# Changing a minibinder against bacterial ferritin

The target is a bacterial ferritin.

Target sequence: MIASGIVQKLNAQMNQEFYTSNLYLQLSQRCSENSLNGTALFLRHQAQNTVTQMMRMYEYIKQSGATPVLQEQHARCGEFSTLEDLFEQTVSDYQKRINALTSLTEDAQAANDKSTINFLKRYRKEEIVDGTLLQIILDEVRSAKKAGINMQQTDHYLVGVIDRYH

Starting binder sequence: MTREERNARELEELYARLDRDGIRETEEFRRRNPPRPDESDEERREEQRRFARRQVRESTREVSRLPRRIMRR

Folding the sequences together gives this model.
């Protein structure tokens, strides 16, 4: 049986992934409405990735003998004024998730919970891949802004950037 | 096709549908609720937020059923 404090943080991480998926889907829909189809497609894929991560956490909690609890999500909508604003929101959300994951990993280490430590290592690896891509895209968006490139041109350019990183 | 590949495909199909349905619902909302001449920008944004919150609640219900469906298989 894993410690209840660790179960609580595992559930919190799972529900944060769920929140992130809804955020990405909302941002994707707003991008489509603004003819930012490259960004819209990217965010839809990221929403799928976050739900995949949510389900991995759900499965781990259940396999560990605890009860995963998916919670009612906060009613928030994905609004943005610029692509910079949009990607700043995604990077900020990633930083909150990775910080919480670090705290959770430290608790598992302090409890000598080797199963949870090993699971969180694999889980973290996937988070970092996605988070690094978000930062790269934000850097490219900032560079395009400095170069005076408009939002639609930036969106088209990002398709190439995303393809280079998968 | 492996189990993991089937699950990934089902998830892709679900999210593609949620995206299409969400866009269609937003277009319908705008058509049924055009901006009014005496409506402030703030009032308009709040109405759009209420609509978006309903969309999130509905998509949350669909996604929350996935873990049981996928893990059962």
């Amino acid at each position: 049986m894993i410690a209840s404090g660790i179960v609580q943080k595992l559930n919190a991480q799972m529900n944060q992934e769920f929140y992130t998926s809804n955020l990405y889907l909302q941002l994707s829909q707003r991008c489509s409405e603004n003819s930012l189809n490259g960004t819209a497609l990217f965010l839809r894929h990221q929403a799928q990735n976050t739900v995949t991560q949510m389900m991995r956490m759900y499965e781990y909690i259940k396999q560990s003998g605890a009860t995963p609890v998916l919670q009612e999500q906060h009613a928030r909508c994905g609004e943005f004024s610029t692509l910079e604003d949009l990607f700043e929101q995604t990077v900020s959300d990633y930083q909150k998730r990775i910080n919480a994951l670090t705290s959770l990993t430290e608790d598992a280490q302090a409890a000598n919970d080797k199963s949870t430590i090993n699971f969180l290592k694999r889980y973290r690896k996937e988070e970092i891949v996605d988070g690094t891509l978000l930062q790269i895209i934000l850097d490219e968006v900032r560079s395009a802004k400095k170069a005076g490139i408009n939002m639609q041109q930036t969106d088209h350019y990002l398709v190439g950037v995303i393809d280079r990183y998968h | 096709m492996t189990r993991e590949e089937r699950n990934a495909r089902e998830l892709e199909e679900l999210y593609a549908r949620l995206d299409r349905d969400g866009i269609r619902e937003t277009e319908e909302f705008r058509r049924r609720n055009p901006p009014r001449p005496d409506e402030s920008d703030e009032e308009r944004r709040e109405e759009q937020r209420r609509f978006a919150r309903r969309q999130v609640r509905e998509s949350t219900r669909e996604v929350s059923r996935l873990p049981r469906r996928i893990m059962r298989r």

Every structure described here, and every gain, loss or tie, is a computational estimate rather than a measurement.

## Pro67→Val

Problem: How does the Pro67→Val variant, changed in the binder's second helix, compare with the incumbent (the best design so far, here the starting binder)?

Solution: It is predicted to bind far more weakly. Pro67 rests against target Tyr58 and Leu70, whereas the variant finds no reliable binding position. Valine is also nonpolar, so these contacts alone do not explain the loss.

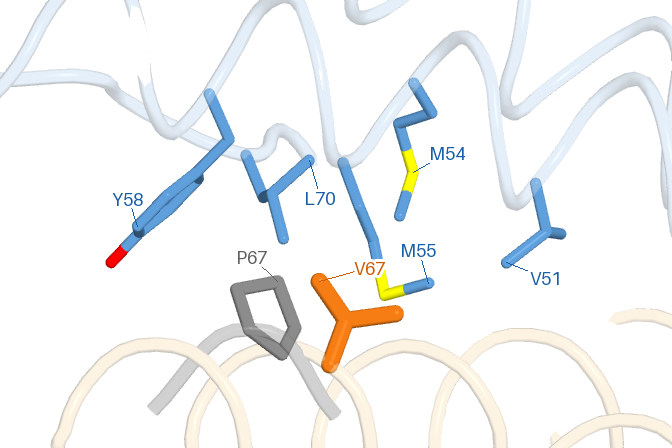
Pro67→Val overlaid on the earlier pose near target Met55, Tyr58 and Leu70, with the old side chain grey, the new one orange and target residues blue. Each close-up shows one of several predicted models, with close polar atoms joined by dashes; only those that persist from model to model count as bonds in the text.

## Leu11→Phe and Arg30→Lys

Problem: Do Leu11→Phe and Arg30→Lys, both in the binder's first helix, favour predicted binding or disfavour it?

Solution: They strongly disfavour it in the prediction. Leu11 touches target Gln48 and Val51, and binder Arg30 forms a salt bridge with target Glu33. The variant has no convincing placement. The ring may be too bulky, or lysine may bridge less well, but the effects cannot be separated.

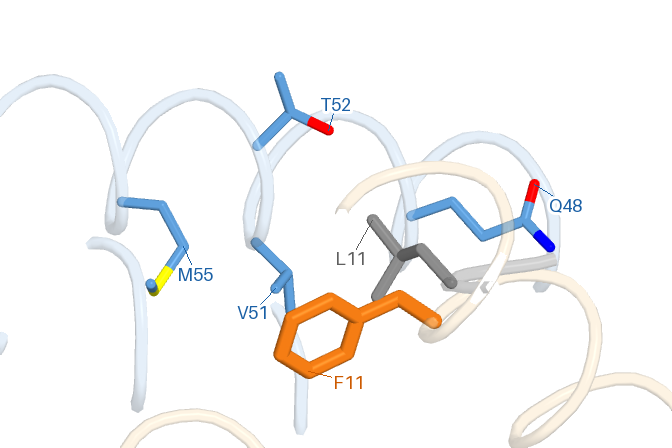
Leu11→Phe beside target Gln48, Val51, Thr52 and Met55.

## Tyr15→Phe

Problem: Should Tyr15→Phe, in the first helix, be considered a predicted gain-of-binding variant?

Solution: No, predicted binding is about the same. Removing the hydroxyl costs a hydrogen bond to target Ser21, but the ring still meets target Ala47, Gln48 and Val51 and adds Arg44. Binder Leu11 slips off target Gln48. The hydroxyl appears dispensable while the ring remains.

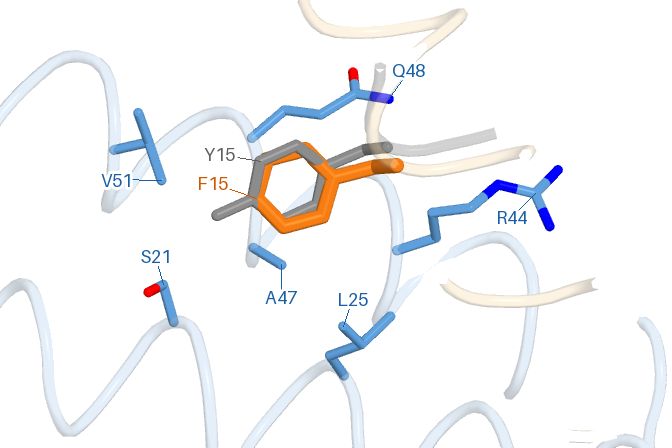
Tyr15→Phe among target Ser21, Arg44, Ala47, Gln48 and Val51.

## Ile23→Gly

Problem: Is the Ile23→Gly variant, changed in the first helix, predicted to bind less well than the incumbent?

Solution: Yes, much weaker binding is predicted. Ile23 lies against target Gln29 and Ser32, and without it the binder cannot be placed with confidence. Glycine offers no side chain and tends to loosen helices, either of which could matter.

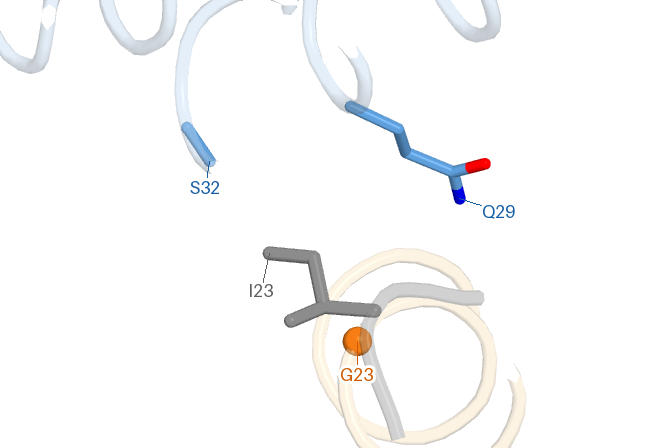
Ile23→Gly beside target Gln29 and Ser32.

## Val56→Tyr and Ile70→Ala

Problem: What do Val56→Tyr and Ile70→Ala, both in the second helix, do to computed affinity?

Solution: They sharply reduce predicted affinity. Val56 fits against target Asn22 and Gln26, and Ile70 against target Met55. No dependable complex emerges for the variant. Crowding at binder position 56 and lost nonpolar surface at 70 are both plausible causes.

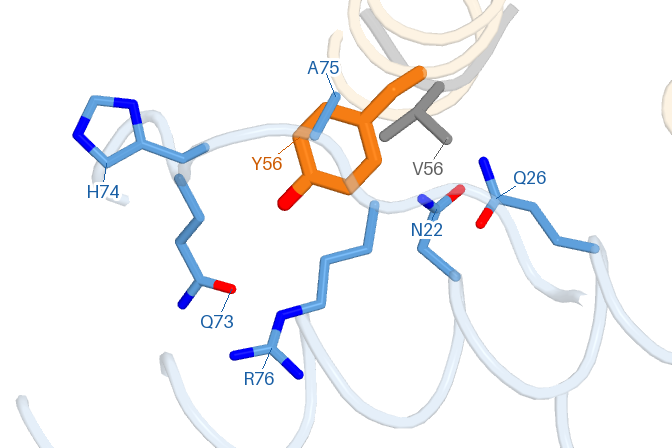
Val56→Tyr near target Asn22, Gln26, Gln73 and Ala75.

## Arg53→Thr and Gln55→Asn

Problem: Is the effect of Arg53→Thr and Gln55→Asn, in the second helix, positive, negative or null?

Solution: The computed effect is negative. Arg53 leans on target Ala75, which threonine only grazes. Gln55 brushes target Gln26, Gln29 and Arg30, while asparagine makes no lasting contact. Binder Leu18 and Thr26 also lose hydrogen bonds to target Gln29 and Glu33, respectively. The shorter side chains may lack the necessary reach.

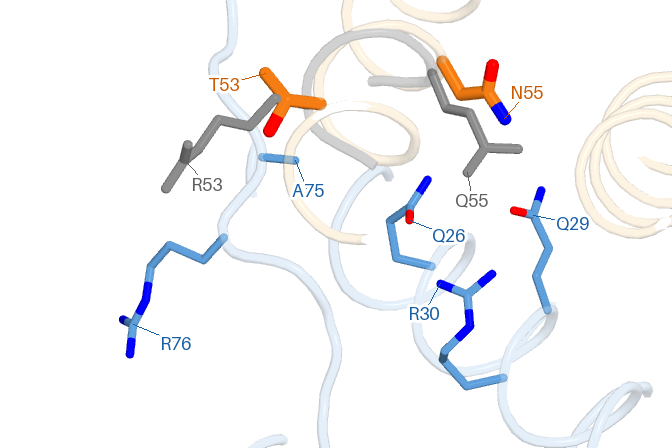
Arg53→Thr and Gln55→Asn facing target Gln26, Gln29, Arg30 and Ala75.

## Ala52→Tyr and Ile70→Phe

Problem: How does the variant with Ala52→Tyr and Ile70→Phe, in the second helix, compare with the incumbent?

Solution: It is predicted to bind more tightly and becomes the incumbent. Tyr52 keeps alanine's contact with target Cys77 and extends to target Arg30, while Phe70 meets target Met55 as isoleucine did. Binder Tyr15 gains contact with target Leu25 and Arg44. The larger rings probably cover more surface, though neither can be credited alone.

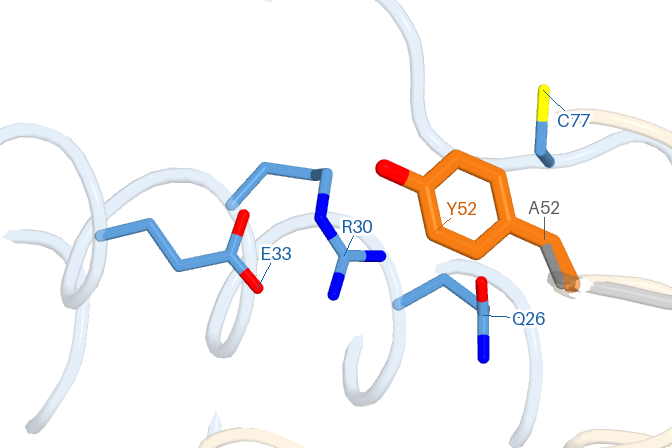
Ala52→Tyr beside target Gln26, Arg30, Glu33 and Cys77.

## Ala16→Gln

Problem: Does Ala16→Gln, in the first helix, favour modelled binding or disfavour it?

Solution: Neither, the prediction suggests, so alanine stays. Both side chains only skim target Arg44. The position seems to lie at the rim of the interface, where glutamine's amide finds no partner.

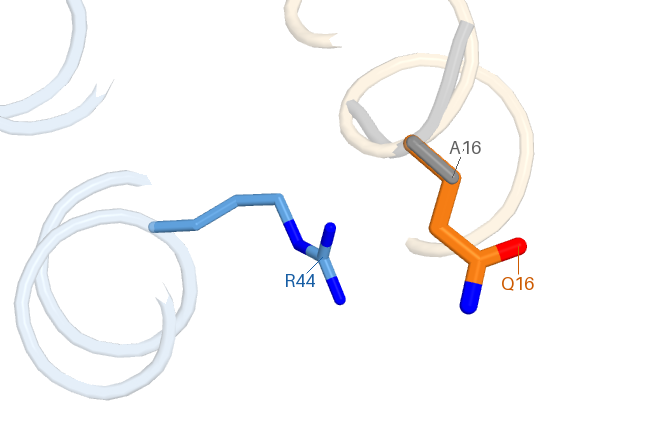
Ala16→Gln beside target Arg44.

## Leu18→Ile and Gly22→Asp

Problem: Do Leu18→Ile and Gly22→Asp, in the first helix, make a predicted gain-of-binding variant?

Solution: No, a large loss is predicted. Leu18 sits against target Leu25 and makes a backbone hydrogen bond with target Gln29, which binder Gly22 lightly touches. The variant's placement is uncertain. Isoleucine's branching near the backbone may spoil the fit, or aspartate may intrude where glycine allowed a close approach.

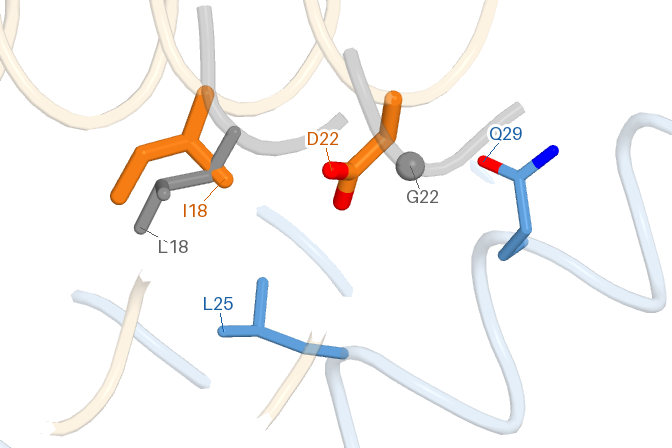
Leu18→Ile and Gly22→Asp facing target Leu25 and Gln29.

## Asp19→Asn, Thr26→Lys and Arg53→Tyr

Problem: Is weaker binding predicted for Asp19→Asn and Thr26→Lys in the first helix, with Arg53→Tyr in the second?

Solution: Yes, the expected binding is far weaker. Asp19 forms a salt bridge with target Arg44, and Thr26 hydrogen-bonds to target Arg30 and touches target Glu33. Arg53 has no persistent contact in this incumbent. The variant yields no trustworthy pose. Asparagine cannot keep the salt bridge and lysine brings positive charge near target Arg30, but no single cause is isolated.

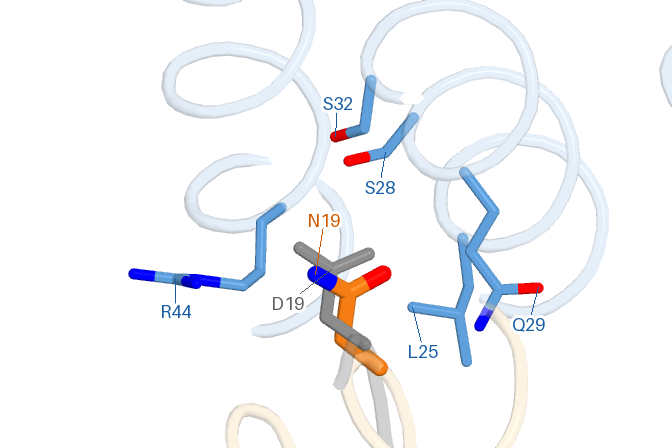
Asp19→Asn overlaid on the earlier pose near target Ser28, Ser32 and Arg44.

## Tyr15→Gln, Ala16→Tyr and Tyr52→Glu

Problem: What do Tyr15→Gln and Ala16→Tyr in the first helix, with Tyr52→Glu in the second, do to predicted affinity?

Solution: They greatly reduce modelled affinity. Tyr15 hydrogen-bonds to target Ser21 and covers Leu25, Arg44, Ala47, Gln48 and Val51. Binder Tyr52 spans target Arg30 and Cys77, while Ala16 is peripheral. No credible arrangement is found for the variant. Trading two well-packed rings for flexible polar chains is a likely cause.

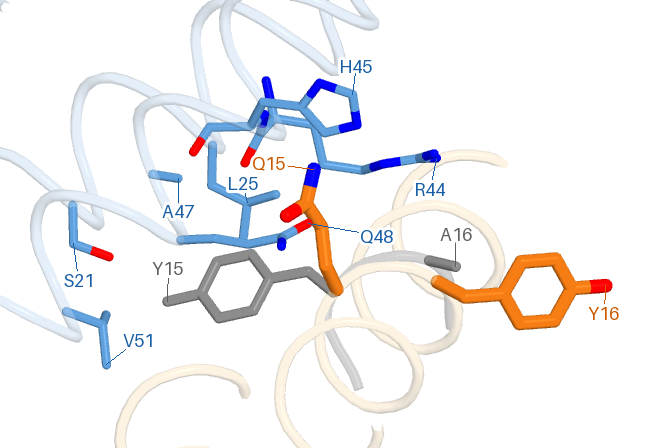
Tyr15→Gln and Ala16→Tyr overlaid on the earlier pose near target Leu25, Arg44, Gln48 and Val51.

## Pro67→Ala

Problem: Is the effect of Pro67→Ala, in the second helix, positive, negative or null?

Solution: Negative, by prediction. Alanine touches target Phe18 in place of proline's partners, Tyr58 and Leu70. New polar contacts appear elsewhere, including a salt bridge from binder Glu4 to target Arg56, but binder Tyr15 loses target Val51, and Leu18 loses target Leu25 and Gln29. The polar gains apparently do not repay the lost packing.

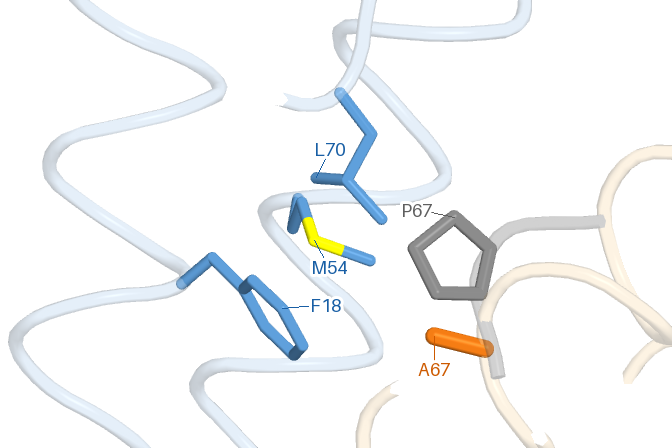
Pro67→Ala near target Phe18, Met54 and Leu70, with the old binder overlaid on the new pose.

## Tyr15→Lys and Leu18→Ala

Problem: How does the variant with Tyr15→Lys and Leu18→Ala, in the first helix, compare with the incumbent?

Solution: It is predicted to bind far more weakly. Tyr15 and Leu18 both press on target Leu25, and their replacements leave the binder without a reliable position. Together the changes strip away nonpolar surface and put a positive charge near target Arg44, and both effects probably hurt.

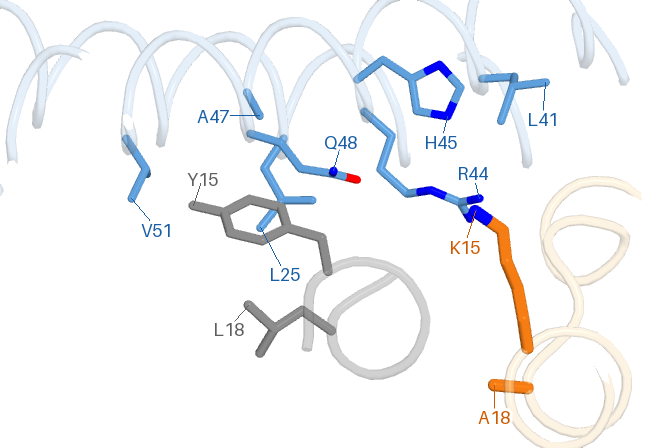
Tyr15→Lys and Leu18→Ala overlaid on the earlier pose near target Leu25, Arg44, Ala47 and Val51.

## Leu11→Lys

Problem: Does Leu11→Lys, in the first helix, favour computed binding or disfavour it?

Solution: It heavily disfavours predicted binding. Leu11 touches target Gln48 in the incumbent, and the lysine variant has no convincing pose. That modest contact hardly explains so large a loss, although a charge may be poorly tolerated near nonpolar target Val51.

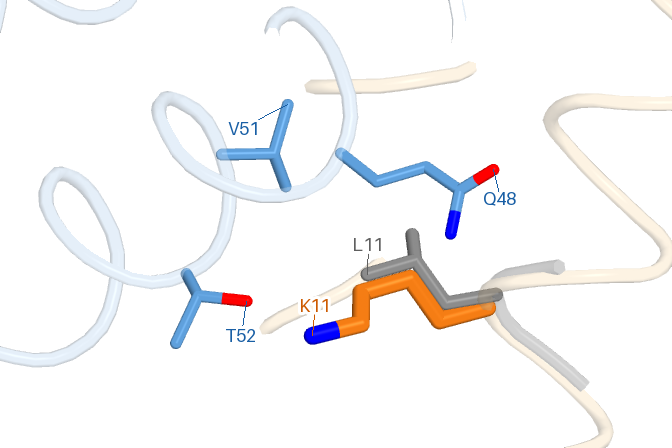
Leu11→Lys overlaid on the earlier pose near target Gln48, Val51 and Thr52.

## Thr60→Gln

Problem: Should Thr60→Gln, in the second helix, be considered a predicted gain-of-binding variant?

Solution: Yes, it gains predicted binding and becomes the incumbent. Glutamine keeps threonine's contacts with target Phe18 and Gln73, adds Asn22, and hydrogen-bonds to the backbone of Gln73. Its longer reach probably lets the amide satisfy this exposed loop. Elsewhere, binder Pro67 gains target Met55, while Thr26 and Val63 lose packing against target Glu33 and Val51, respectively.

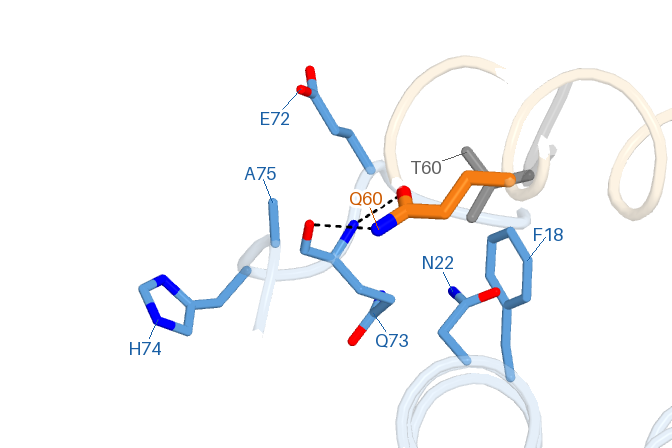
Thr60→Gln among target Phe18, Asn22, Glu72 and Gln73.

## Tyr15→Phe, Ser64→Leu and Pro67→Val

Problem: Is weaker binding predicted for Tyr15→Phe in the first helix, with Ser64→Leu and Pro67→Val in the second?

Solution: No, better binding is predicted, and this becomes the incumbent. Phe15 keeps tyrosine's packing. Ser64 only grazes target Phe18 and Leu70, whereas leucine sits firmly against both and against Glu72. Val67 keeps target Met55 and exchanges Tyr58 and Leu70 for Met54. Binder Thr26 and Gln55 gain hydrogen bonds to target Glu33 and Arg30, respectively.

In the starting binder, Tyr15→Phe alone is neutral and Pro67→Val alone is very damaging. Leu64 may make valine acceptable by taking over the contact with target Leu70, but it is never tested alone, and the incumbent also carries other changes by now.

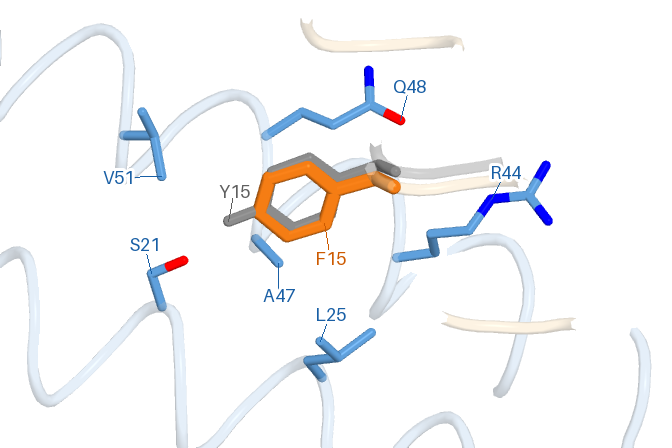
Tyr15→Phe among target Leu25, Arg44, Ala47, Gln48 and Val51.

## Ile23→Glu and Tyr52→Gly

Problem: What do Ile23→Glu in the first helix and Tyr52→Gly in the second do to modelled affinity?

Solution: They reduce predicted affinity. Glu23 gives up isoleucine's contact with target Ser32, and Gly52 merely brushes target Gln29 and Glu33 instead of covering Arg30 and Cys77. The binder shifts, lifting Phe15 and Leu18 off target Leu25 and bringing binder Arg3 near the like charge of target Lys62. One or both of the original side chains probably help hold it in register.

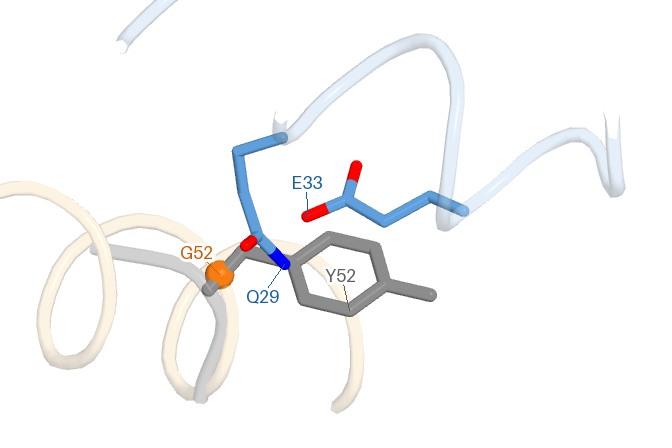
Tyr52→Gly near target Gln29 and Glu33, with the old binder overlaid on the new pose.

## Glu12→Arg, Gln48→Arg and Ser59→Asp

Problem: Is the effect of Glu12→Arg in the first helix, with Gln48→Arg and Ser59→Asp in the second, positive, negative or null?

Solution: The modelled effect is negative. Arg12 retains little of glutamate's contact with target Gln48, and Asp59 loses serine's faint touch on target Leu25. Binder position 48, previously unengaged, now hydrogen-bonds to the backbone of target Glu33. However, the binder moves, and Phe15 and Leu18 leave target Leu25. That loss seems to outweigh the new bond.

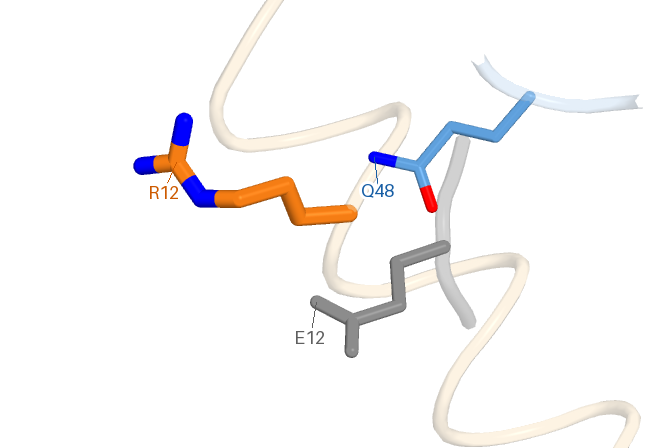
Glu12→Arg beside target Gln48.

## Phe15→Gln, Arg53→Met and Gln60→His

Problem: How does the variant with Phe15→Gln in the first helix, and Arg53→Met and Gln60→His in the second, compare with the incumbent?

Solution: It is predicted to bind far more weakly. Gln15 keeps target Leu25 and Arg44 but loses Ala47, Gln48 and Val51. Met53 adds target Cys77 to Ala75. His60 still hydrogen-bonds to target Asn22 but loses Glu72 and the backbone bond to Gln73. The salt bridge from binder Arg30 to target Glu33 also disappears. The missing ring and backbone bond are plausible causes, though neither is isolated.

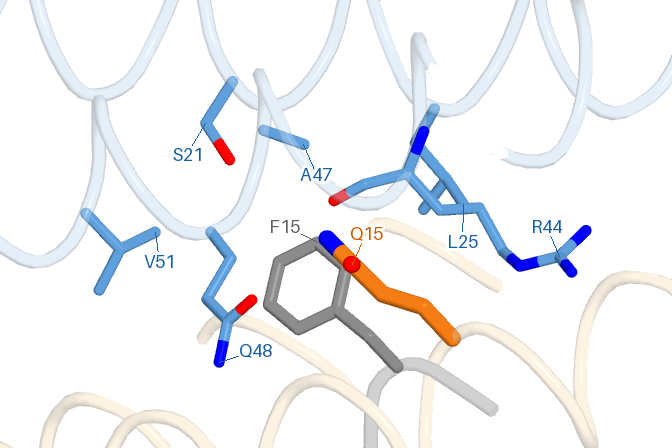
Phe15→Gln among target Leu25, Arg44, Ala47, Gln48 and Val51.

## What this target wants from a binder

The best design carries Tyr15→Phe, Ala52→Tyr, Thr60→Gln, Ser64→Leu, Pro67→Val and Ile70→Phe. It is predicted to bind far better than the starting binder, with a confidently modelled interface.

Final binder sequence: MTREERNARELEELFARLDRDGIRETEEFRRRNPPRPDESDEERREEQRRFYRRQVRESQREVLRLVRRFMRR

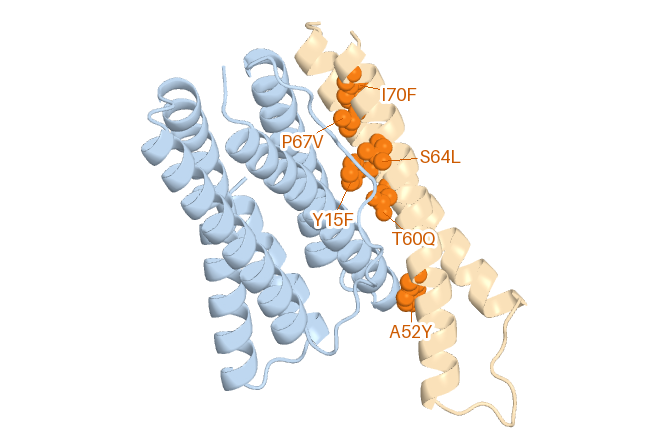
The final complex, with the target pale blue, the binder pale orange and the side chains that differ from the start as orange spheres.

In the binder's first helix, the predictions favour an aromatic ring at 15 and leucines at 11 and 18, covering the target surface around Leu25, Ala47 and Val51. They also favour keeping Ile23 against target Ser32, along with the salt bridges from binder Asp19 to target Arg44 and binder Arg30 to target Glu33.

In the second helix, they favour tyrosine at 52 over target Arg30 and Cys77, and compact valine at 56. Glutamine at 60, bonding to target Asn22 and the Gln73 backbone, is the only change that improves predicted binding by itself. Nonpolar Leu64 and Val67 are favoured in combination, against target Phe18, Leu70, Met54 and Met55. Phe70 makes no steady target contact in the final model, so its value is uncertain.

The predictions argue against lysine at binder position 11, glycine at 23 and replacing Pro67 alone. With less certainty, since these changes come in groups, they discourage giving up the rings at 15 and 52. New polar contacts do not appear to compensate when a variant pulls binder residues 15 and 18 away from their nonpolar partners.